# Substitutions in a nanobody against an NYN domain-containing protein

The target is an NYN domain-containing protein from Coluteocarpeae.

Target sequence: MATYIAYCNTSVFWDVNDFPVPEGRAIREIVESALEKQGYNWDASITVYGDKDPFSPEETAEAQLTFVERSAKFWRLEKMLVDIHLLAVDNPKPYDNPTAVMLVAKNSKESAEFFDYLERLGFSGFQVLLVVPDDLNAAEVPVPDVALAWRWTNLLENGDPIPTAEYEALVDQRPDCCVQLVSDDEDDDDCCEDDC

Starting nanobody, numbered sequentially along the chain: DVQLVESGGGVVQPGGSLRLSCVASGYTLSDANVGWYRQAPGKEREKVAHIKISGRTRYADSAKGRFTISRDESKNTVYLQMNSLRPEDTAAYYCRAEEPPPFYSYWGQGTLVTVSS

This is the structural model for those sequences.
Amino acid sequence: MATYIAYCNTSVFWDVNDFPVPEGRAIREIVESALEKQGYNWDASITVYGDKDPFSPEETAEAQLTFVERSAKFWRLEKMLVDIHLLAVDNPKPYDNPTAVMLVAKNSKESAEFFDYLERLGFSGFQVLLVVPDDLNAAEVPVPDVALAWRWTNLLENGDPIPTAEYEALVDQRPDCCVQLVSDDEDDDDCCEDDC
Amino acid sequence: DVQLVESGGGVVQPGGSLRLSCVASGYTLSDANVGWYRQAPGKEREKVAHIKISGRTRYADSAKGRFTISRDESKNTVYLQMNSLRPEDTAAYYCRAEEPPPFYSYWGQGTLVTVSS
Repeated sequence: MATYIAYCNTSVFWDVNDFPVPEGRAIREIVESALEKQGYNWDASITVYGDKDPFSPEETAEAQLTFVERSAKFWRLEKMLVDIHLLAVDNPKPYDNPTAVMLVAKNSKESAEFFDYLERLGFSGFQVLLVVPDDLNAAEVPVPDVALAWRWTNLLENGDPIPTAEYEALVDQRPDCCVQLVSDDEDDDDCCEDDC
Repeated sequence: DVQLVESGGGVVQPGGSLRLSCVASGYTLSDANVGWYRQAPGKEREKVAHIKISGRTRYADSAKGRFTISRDESKNTVYLQMNSLRPEDTAAYYCRAEEPPPFYSYWGQGTLVTVSS
């Protein structure tokens, strides 16, 4: 097995309406396997968001889950942003105290602020880890530049993240209306100039 | 033993330019994501720029358009070209190399940049 570096804090934020936990699988097992395989601290905090709590009280206590009930996708995503921001405030020096944030949630075109925030979080030194849908169309639903990203089924099967070069190509598929906040010096015709 | 050594700092007038160098020994910088950070007296250390293993670059808003990070693999060196320097760019500048997971990181000792009229 490969060597790894444990981060002091790994925090997982999972929207179960976007990515339902498969029957017979334990959410903590899925998370810990993926983190351990990639060398992150697998002993993670897990916050779950959904319109209904799918876990029994026994499952919640045993897996040490926090459940956040929000019936609308917009409010789940907004609450998730607040929770991540509070984590960032509590960890002001991620370059000295490595901190990972793993997001298992779908993007929305109406949440461009969410992705701008994730990229700024990663630039400041947090290890942002993302799960994306298998059928992701990055030209229509932009993805942020993050440390690692898994396609959903690869996460479930304890498979590898999307290779870095491939994922960076997905990031570059942003519409021409996208903001160049994360890349500025390379080519002048990068992600923005199609028919936006 | 891994060492990162920064050089190229100094005193310059506003509007001037400097090029910082970060040279590694005991480690190949093209195997790492490399960043430049700075810390002014009494302020928090902040990232200024980075270059990923892939060659992809990103800059802080305060540096965009004025600073350029680059890598010379043959010299195992990463540079920060700083143009149009301002007094608020005065800080100690640090090079940091980090490997993507499993994650290791290394810091240099820093080089001082002073921009004064």

All structures and binding effects described here are computer predictions, not measurements.

## The CDR2 face

What does His50Tyr do in the nanobody's CDR2? Predicted binding is reduced, so the starting design remains the current lead. Histidine rests against target Phe123, whereas tyrosine only grazes it. Salt bridges rearrange elsewhere, and binder Tyr37 loses target Tyr95. The larger ring may fit this spot poorly.

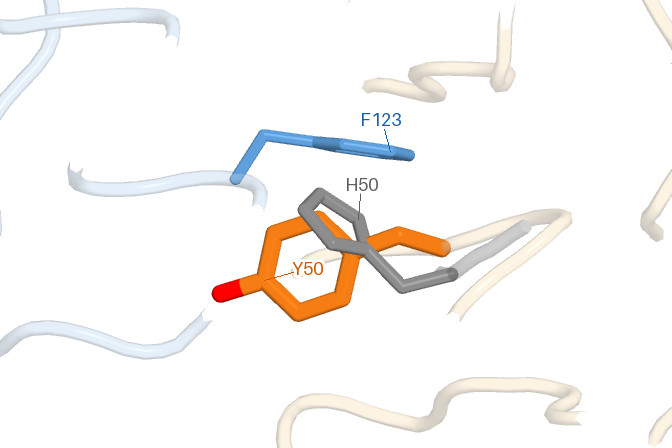
His50Tyr beside target Phe123, with the old side chain gray, the new one orange and target residues blue. Throughout, dashed lines are the polar contacts of just the one model drawn; the text goes by what most predictions agree on, which may be fewer bonds.

How does Ser54Thr fare in the same loop? It is predicted to be beneficial and becomes the current lead. Threonine keeps serine's hydrogen bond to target Glu168 and adds close contact with that residue and Thr164, probably through its extra methyl group. Binder Lys52 also gains a salt bridge to Glu168.

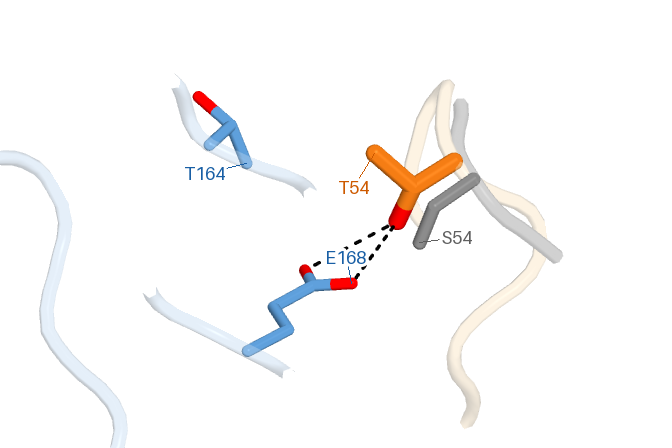
Ser54Thr with target Thr164 and Glu168.

## Along CDR3

What follows from Tyr106Asn in CDR3? Predicted binding is reduced, and tyrosine stays. Its ring lightly brushes target Ala2 and Thr3, while asparagine finds no lasting partner. The nanobody shifts, and its Lys47 loses a hydrogen bond to the backbone of target Phe123. The ring may help position the binder despite its sparse contacts.

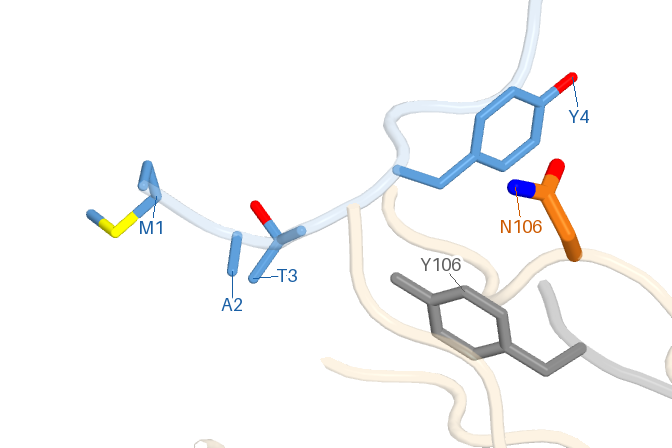
Tyr106Asn with target Met1, Ala2, Thr3 and Tyr4.

What about Glu98Pro, earlier in CDR3? This step is predicted to be very harmful and is discarded. Glutamate only skims target Gln127 in the current lead, yet with proline the nanobody cannot be reliably placed. So faint a contact hardly explains this; proline's restricted backbone may distort the loop.

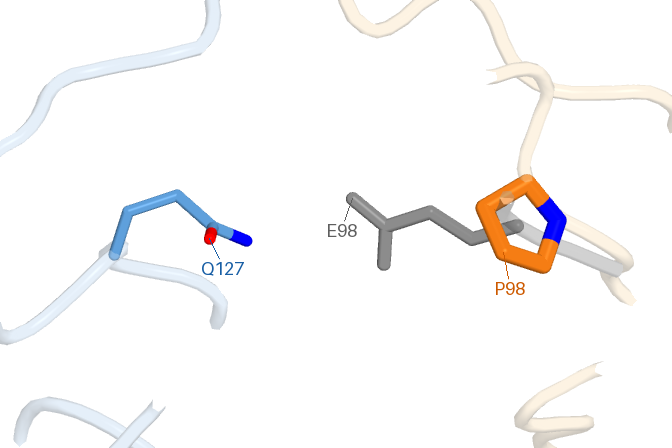
Glu98Pro, overlaid on the earlier design's pose, with target Gln127.

## The acidic patch and Tyr95 on the target

How does CDR2 respond to Arg56Pro? Predicted binding is sharply reduced, so arginine is kept. It forms salt bridges with target Asp145 and Asp172 and lies against Glu168, albeit near the positive Arg174. The proline variant has no dependable binding arrangement, which could reflect lost charge pairing, a strained backbone or both.

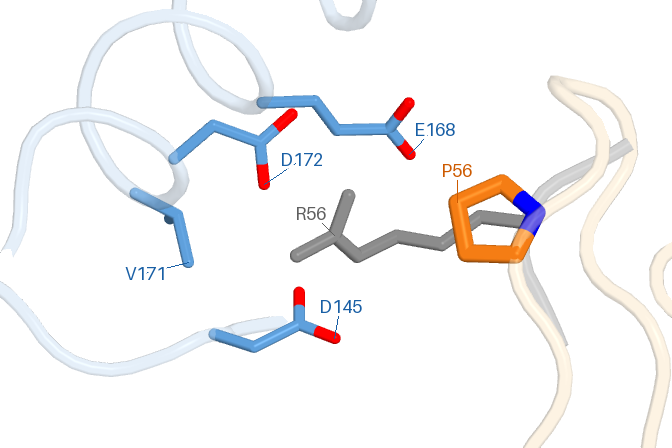
Arg56Pro with target Asp145, Glu168, Val171 and Asp172.

What happens with Thr54Gln in CDR2? It is predicted to be strongly deleterious, and the current lead stands. Glutamine still touches target Glu168 but loses threonine's hydrogen bond to it and the contact with Thr164. Binder Arg56 also loses its close fit against Glu168. A longer, flexible side chain probably holds its polar group in the wrong place.

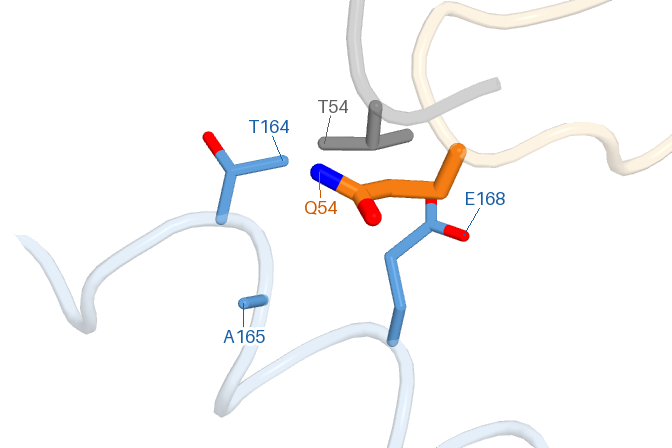
Thr54Gln with target Thr164, Ala165 and Glu168.

Where does Arg96Trp, at the base of CDR3, leave the design? Predicted binding is greatly reduced, and the substitution is dropped. Arginine lies against target Tyr95 and hydrogen-bonds to its backbone. With tryptophan, no convincing complex emerges. A rigid indole presumably cannot reproduce arginine's combination of reach and hydrogen bonding.

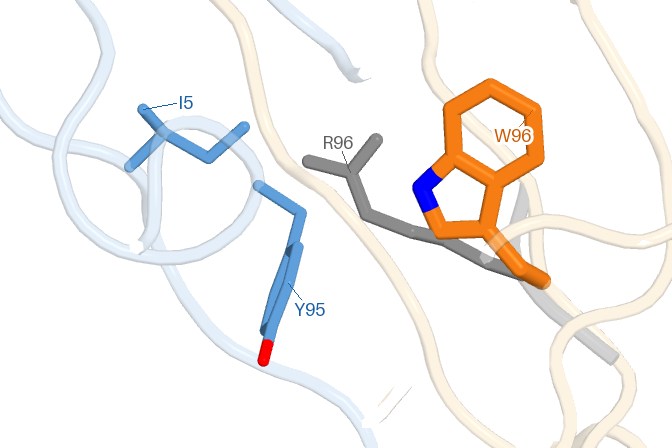
Arg96Trp, overlaid on the earlier design's pose, with target Ile5 and Tyr95.

What is the effect of Lys52Pro in CDR2? The step is predicted to be very harmful, so lysine remains. It forms salt bridges with target Asp145 and Glu168, while the proline variant has no reliable placement. Proline removes both the positive charge and a backbone hydrogen-bond donor, and either loss could matter.

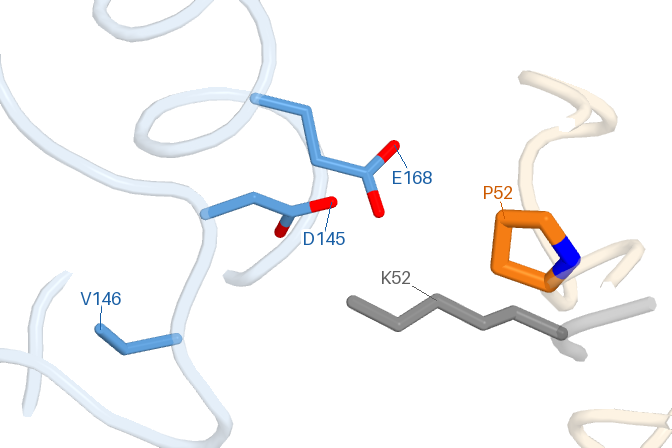
Lys52Pro with target Asp145, Val146 and Glu168.

How does Thr54Tyr compare with the current lead? Predicted binding is reduced, though less than with glutamine, and threonine is retained. Tyrosine touches target Thr164, Ala165 and Glu168 but lacks the hydrogen bond to Glu168. Both serine and threonine make that bond, suggesting that a hydroxyl close to the backbone matters more than a wider contact surface.

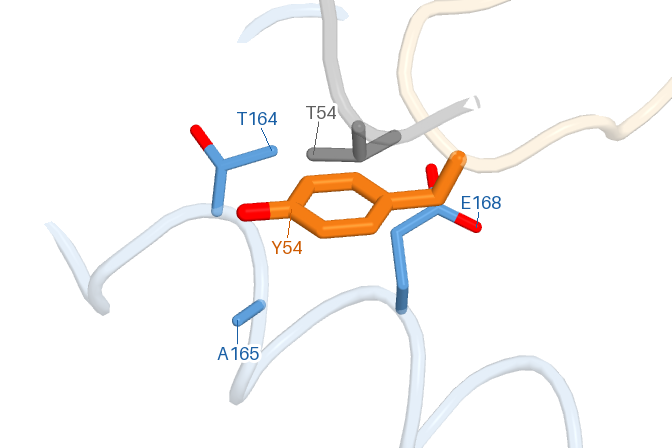
Thr54Tyr with target Thr164, Ala165 and Glu168.

## Around the target's Phe123

What comes of Arg58Ala in CDR2? Predicted binding is improved, and this variant becomes the current lead. Arginine forms a salt bridge with target Glu119 and touches Phe123, but also sits near the like-charged Arg174. Alanine keeps only the Phe123 contact. Elsewhere, binder Pro101 and Phe103 gain contacts with target Gly39 and Ile5, respectively. Relief of repulsion or crowding may outweigh the lost salt bridge.

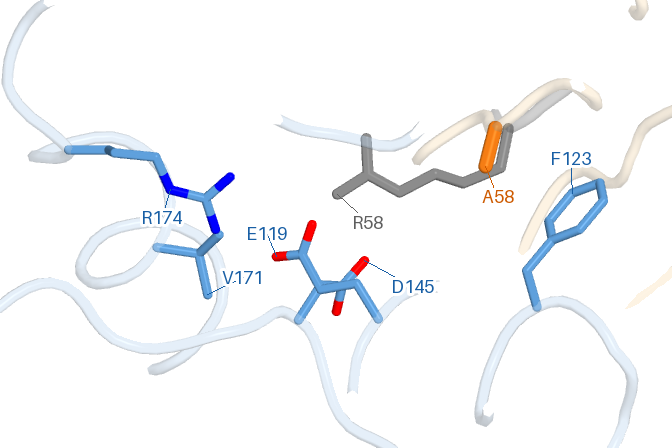
Arg58Ala with target Glu119, Phe123, Asp145, Val171 and Arg174.

What does Ala58Ile do at the same position? It is predicted to be strongly deleterious, so alanine stays. Isoleucine still meets target Phe123, but binder His50 loses that ring and binder Phe103 loses target Ile5. Since isoleucine is also uncharged, removing arginine's charge is apparently not enough: small size seems important, and a branched side chain may crowd its neighbors.

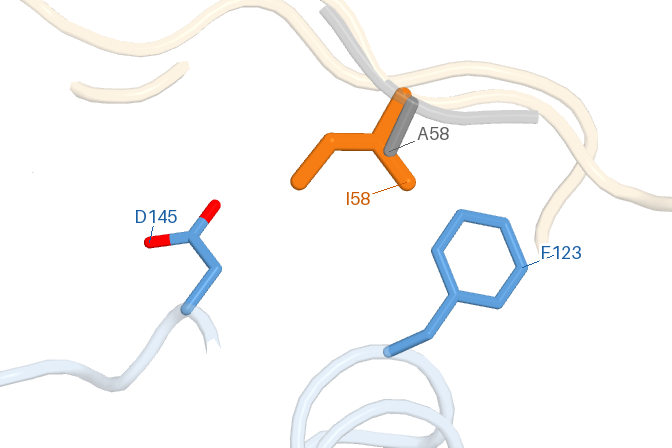
Ala58Ile with target Phe123 and Asp145.

## The target's N-terminal segment

How does Tyr104Ile fare in CDR3? Predicted binding is essentially unchanged, and the current lead is kept. Isoleucine rests against target Tyr4 just as tyrosine does, so this contact appears to need neither an aromatic ring nor a hydroxyl.

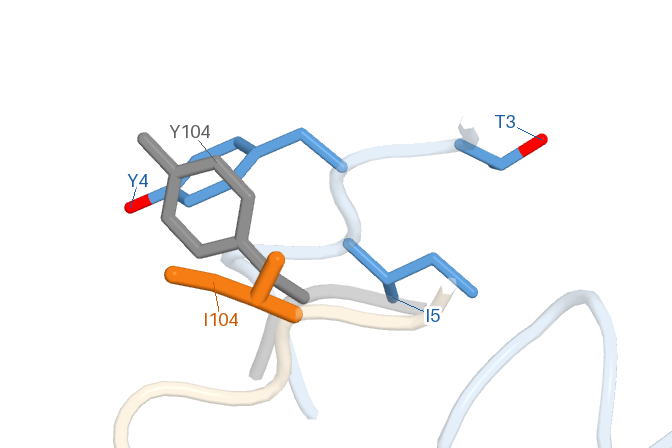
Tyr104Ile with target Thr3, Tyr4 and Ile5.

And Tyr104Val, with a smaller side chain? It is predicted to be neutral and is not carried forward. Valine also preserves the contact with target Tyr4, suggesting that a modest nonpolar surface is sufficient here.

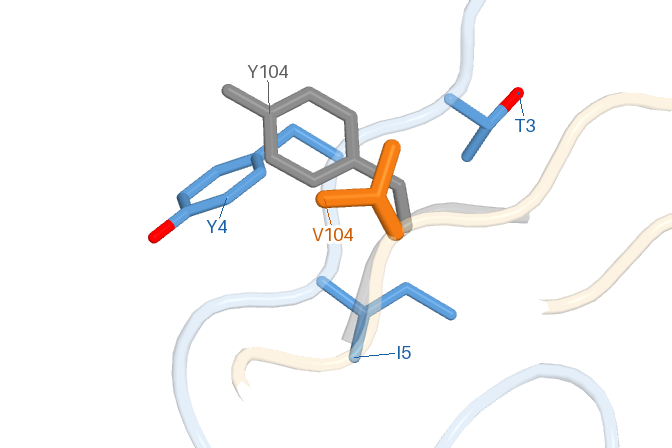
Tyr104Val with target Thr3, Tyr4 and Ile5.

## The edge of CDR2

What happens when Tyr59Glu introduces a negative charge? The substitution is predicted to be harmless but brings no clear gain, so tyrosine stays. The ring only brushes target Phe123 and Val182, and glutamate retains a faint contact with Phe123. This side chain seems to contribute little to the interface.

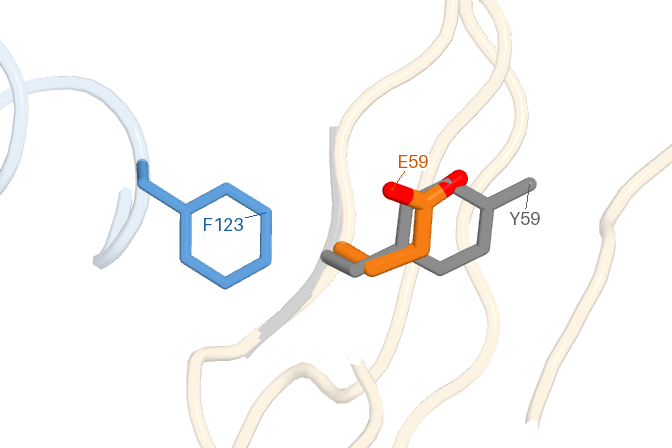
Tyr59Glu with target Phe123.

## CDR3 beside the target's Ile5

What does the added hydroxyl of Phe103Tyr do? Predicted binding is about unchanged, and phenylalanine is retained. Both residues form a backbone-to-backbone hydrogen bond with target Ile5. Tyrosine trades side-chain contacts with target Ile5 and Tyr40 for one with Ala6, while binder Pro101 loses target Gly39. The shared backbone bond may explain the tolerance.

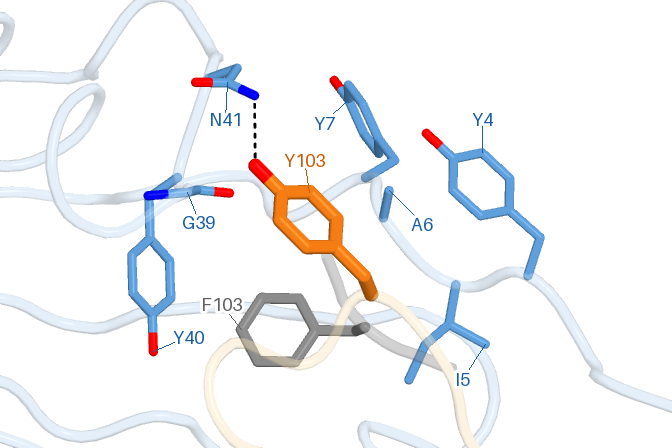
Phe103Tyr with target Tyr4, Ile5, Ala6, Tyr7, Gly39, Tyr40 and Asn41.

## What this target wants from a binder

The best design carries Ser54Thr and Arg58Ala. Its predicted binding is greatly improved over the start, although confidence in the modelled interface is only moderate.

Final nanobody: DVQLVESGGGVVQPGGSLRLSCVASGYTLSDANVGWYRQAPGKEREKVAHIKITGRTAYADSAKGRFTISRDESKNTVYLQMNSLRPEDTAAYYCRAEEPPPFYSYWGQGTLVTVSS

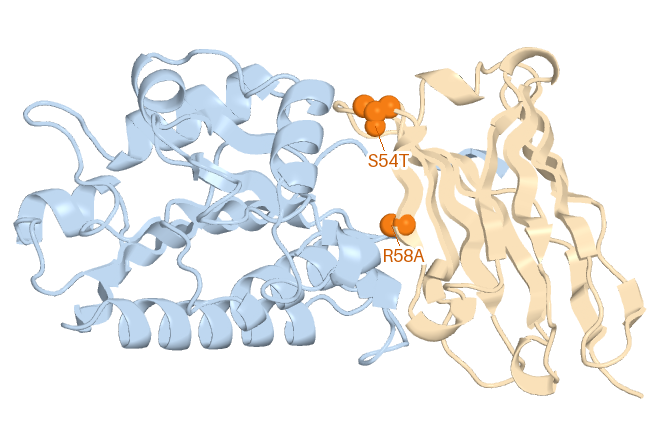
The final complex, with the target pale blue, the binder pale orange and the side chains of Ser54Thr and Arg58Ala as orange spheres.

The predictions favor positive side chains facing the target's acidic patch: binder Lys52 pairs with Asp145 and Glu168, and Arg56 with Asp145 and Asp172. Only proline was tried at these positions, so the roles of charge and backbone shape remain unseparated. Binder position 54 does best with threonine, whose short side chain hydrogen-bonds to target Glu168 and fits against Thr164.

Around target Phe123, the predictions favor a compact surface, with histidine at binder position 50 and alanine at 58, alongside framework Lys47 and Ala60. At target Tyr95, they favor the reach and hydrogen bonding of binder Arg96, while framework Glu44 pairs with the nearby target Lys93.

The target's N-terminal segment offers backbone partners: its Ile5, Thr3 and Met1 hydrogen-bond to the backbones of binder Phe103, Ser105 and Trp107, respectively. Binder position 103 accepts either phenylalanine or tyrosine, and 104 accepts tyrosine, isoleucine or valine, but 106 prefers tyrosine to asparagine. Away from this segment, binder position 59 tolerates glutamate.

The predictions argue against proline at binder positions 52, 56 and 98, tryptophan at 96, and larger side chains in place of His50, Thr54 or Ala58.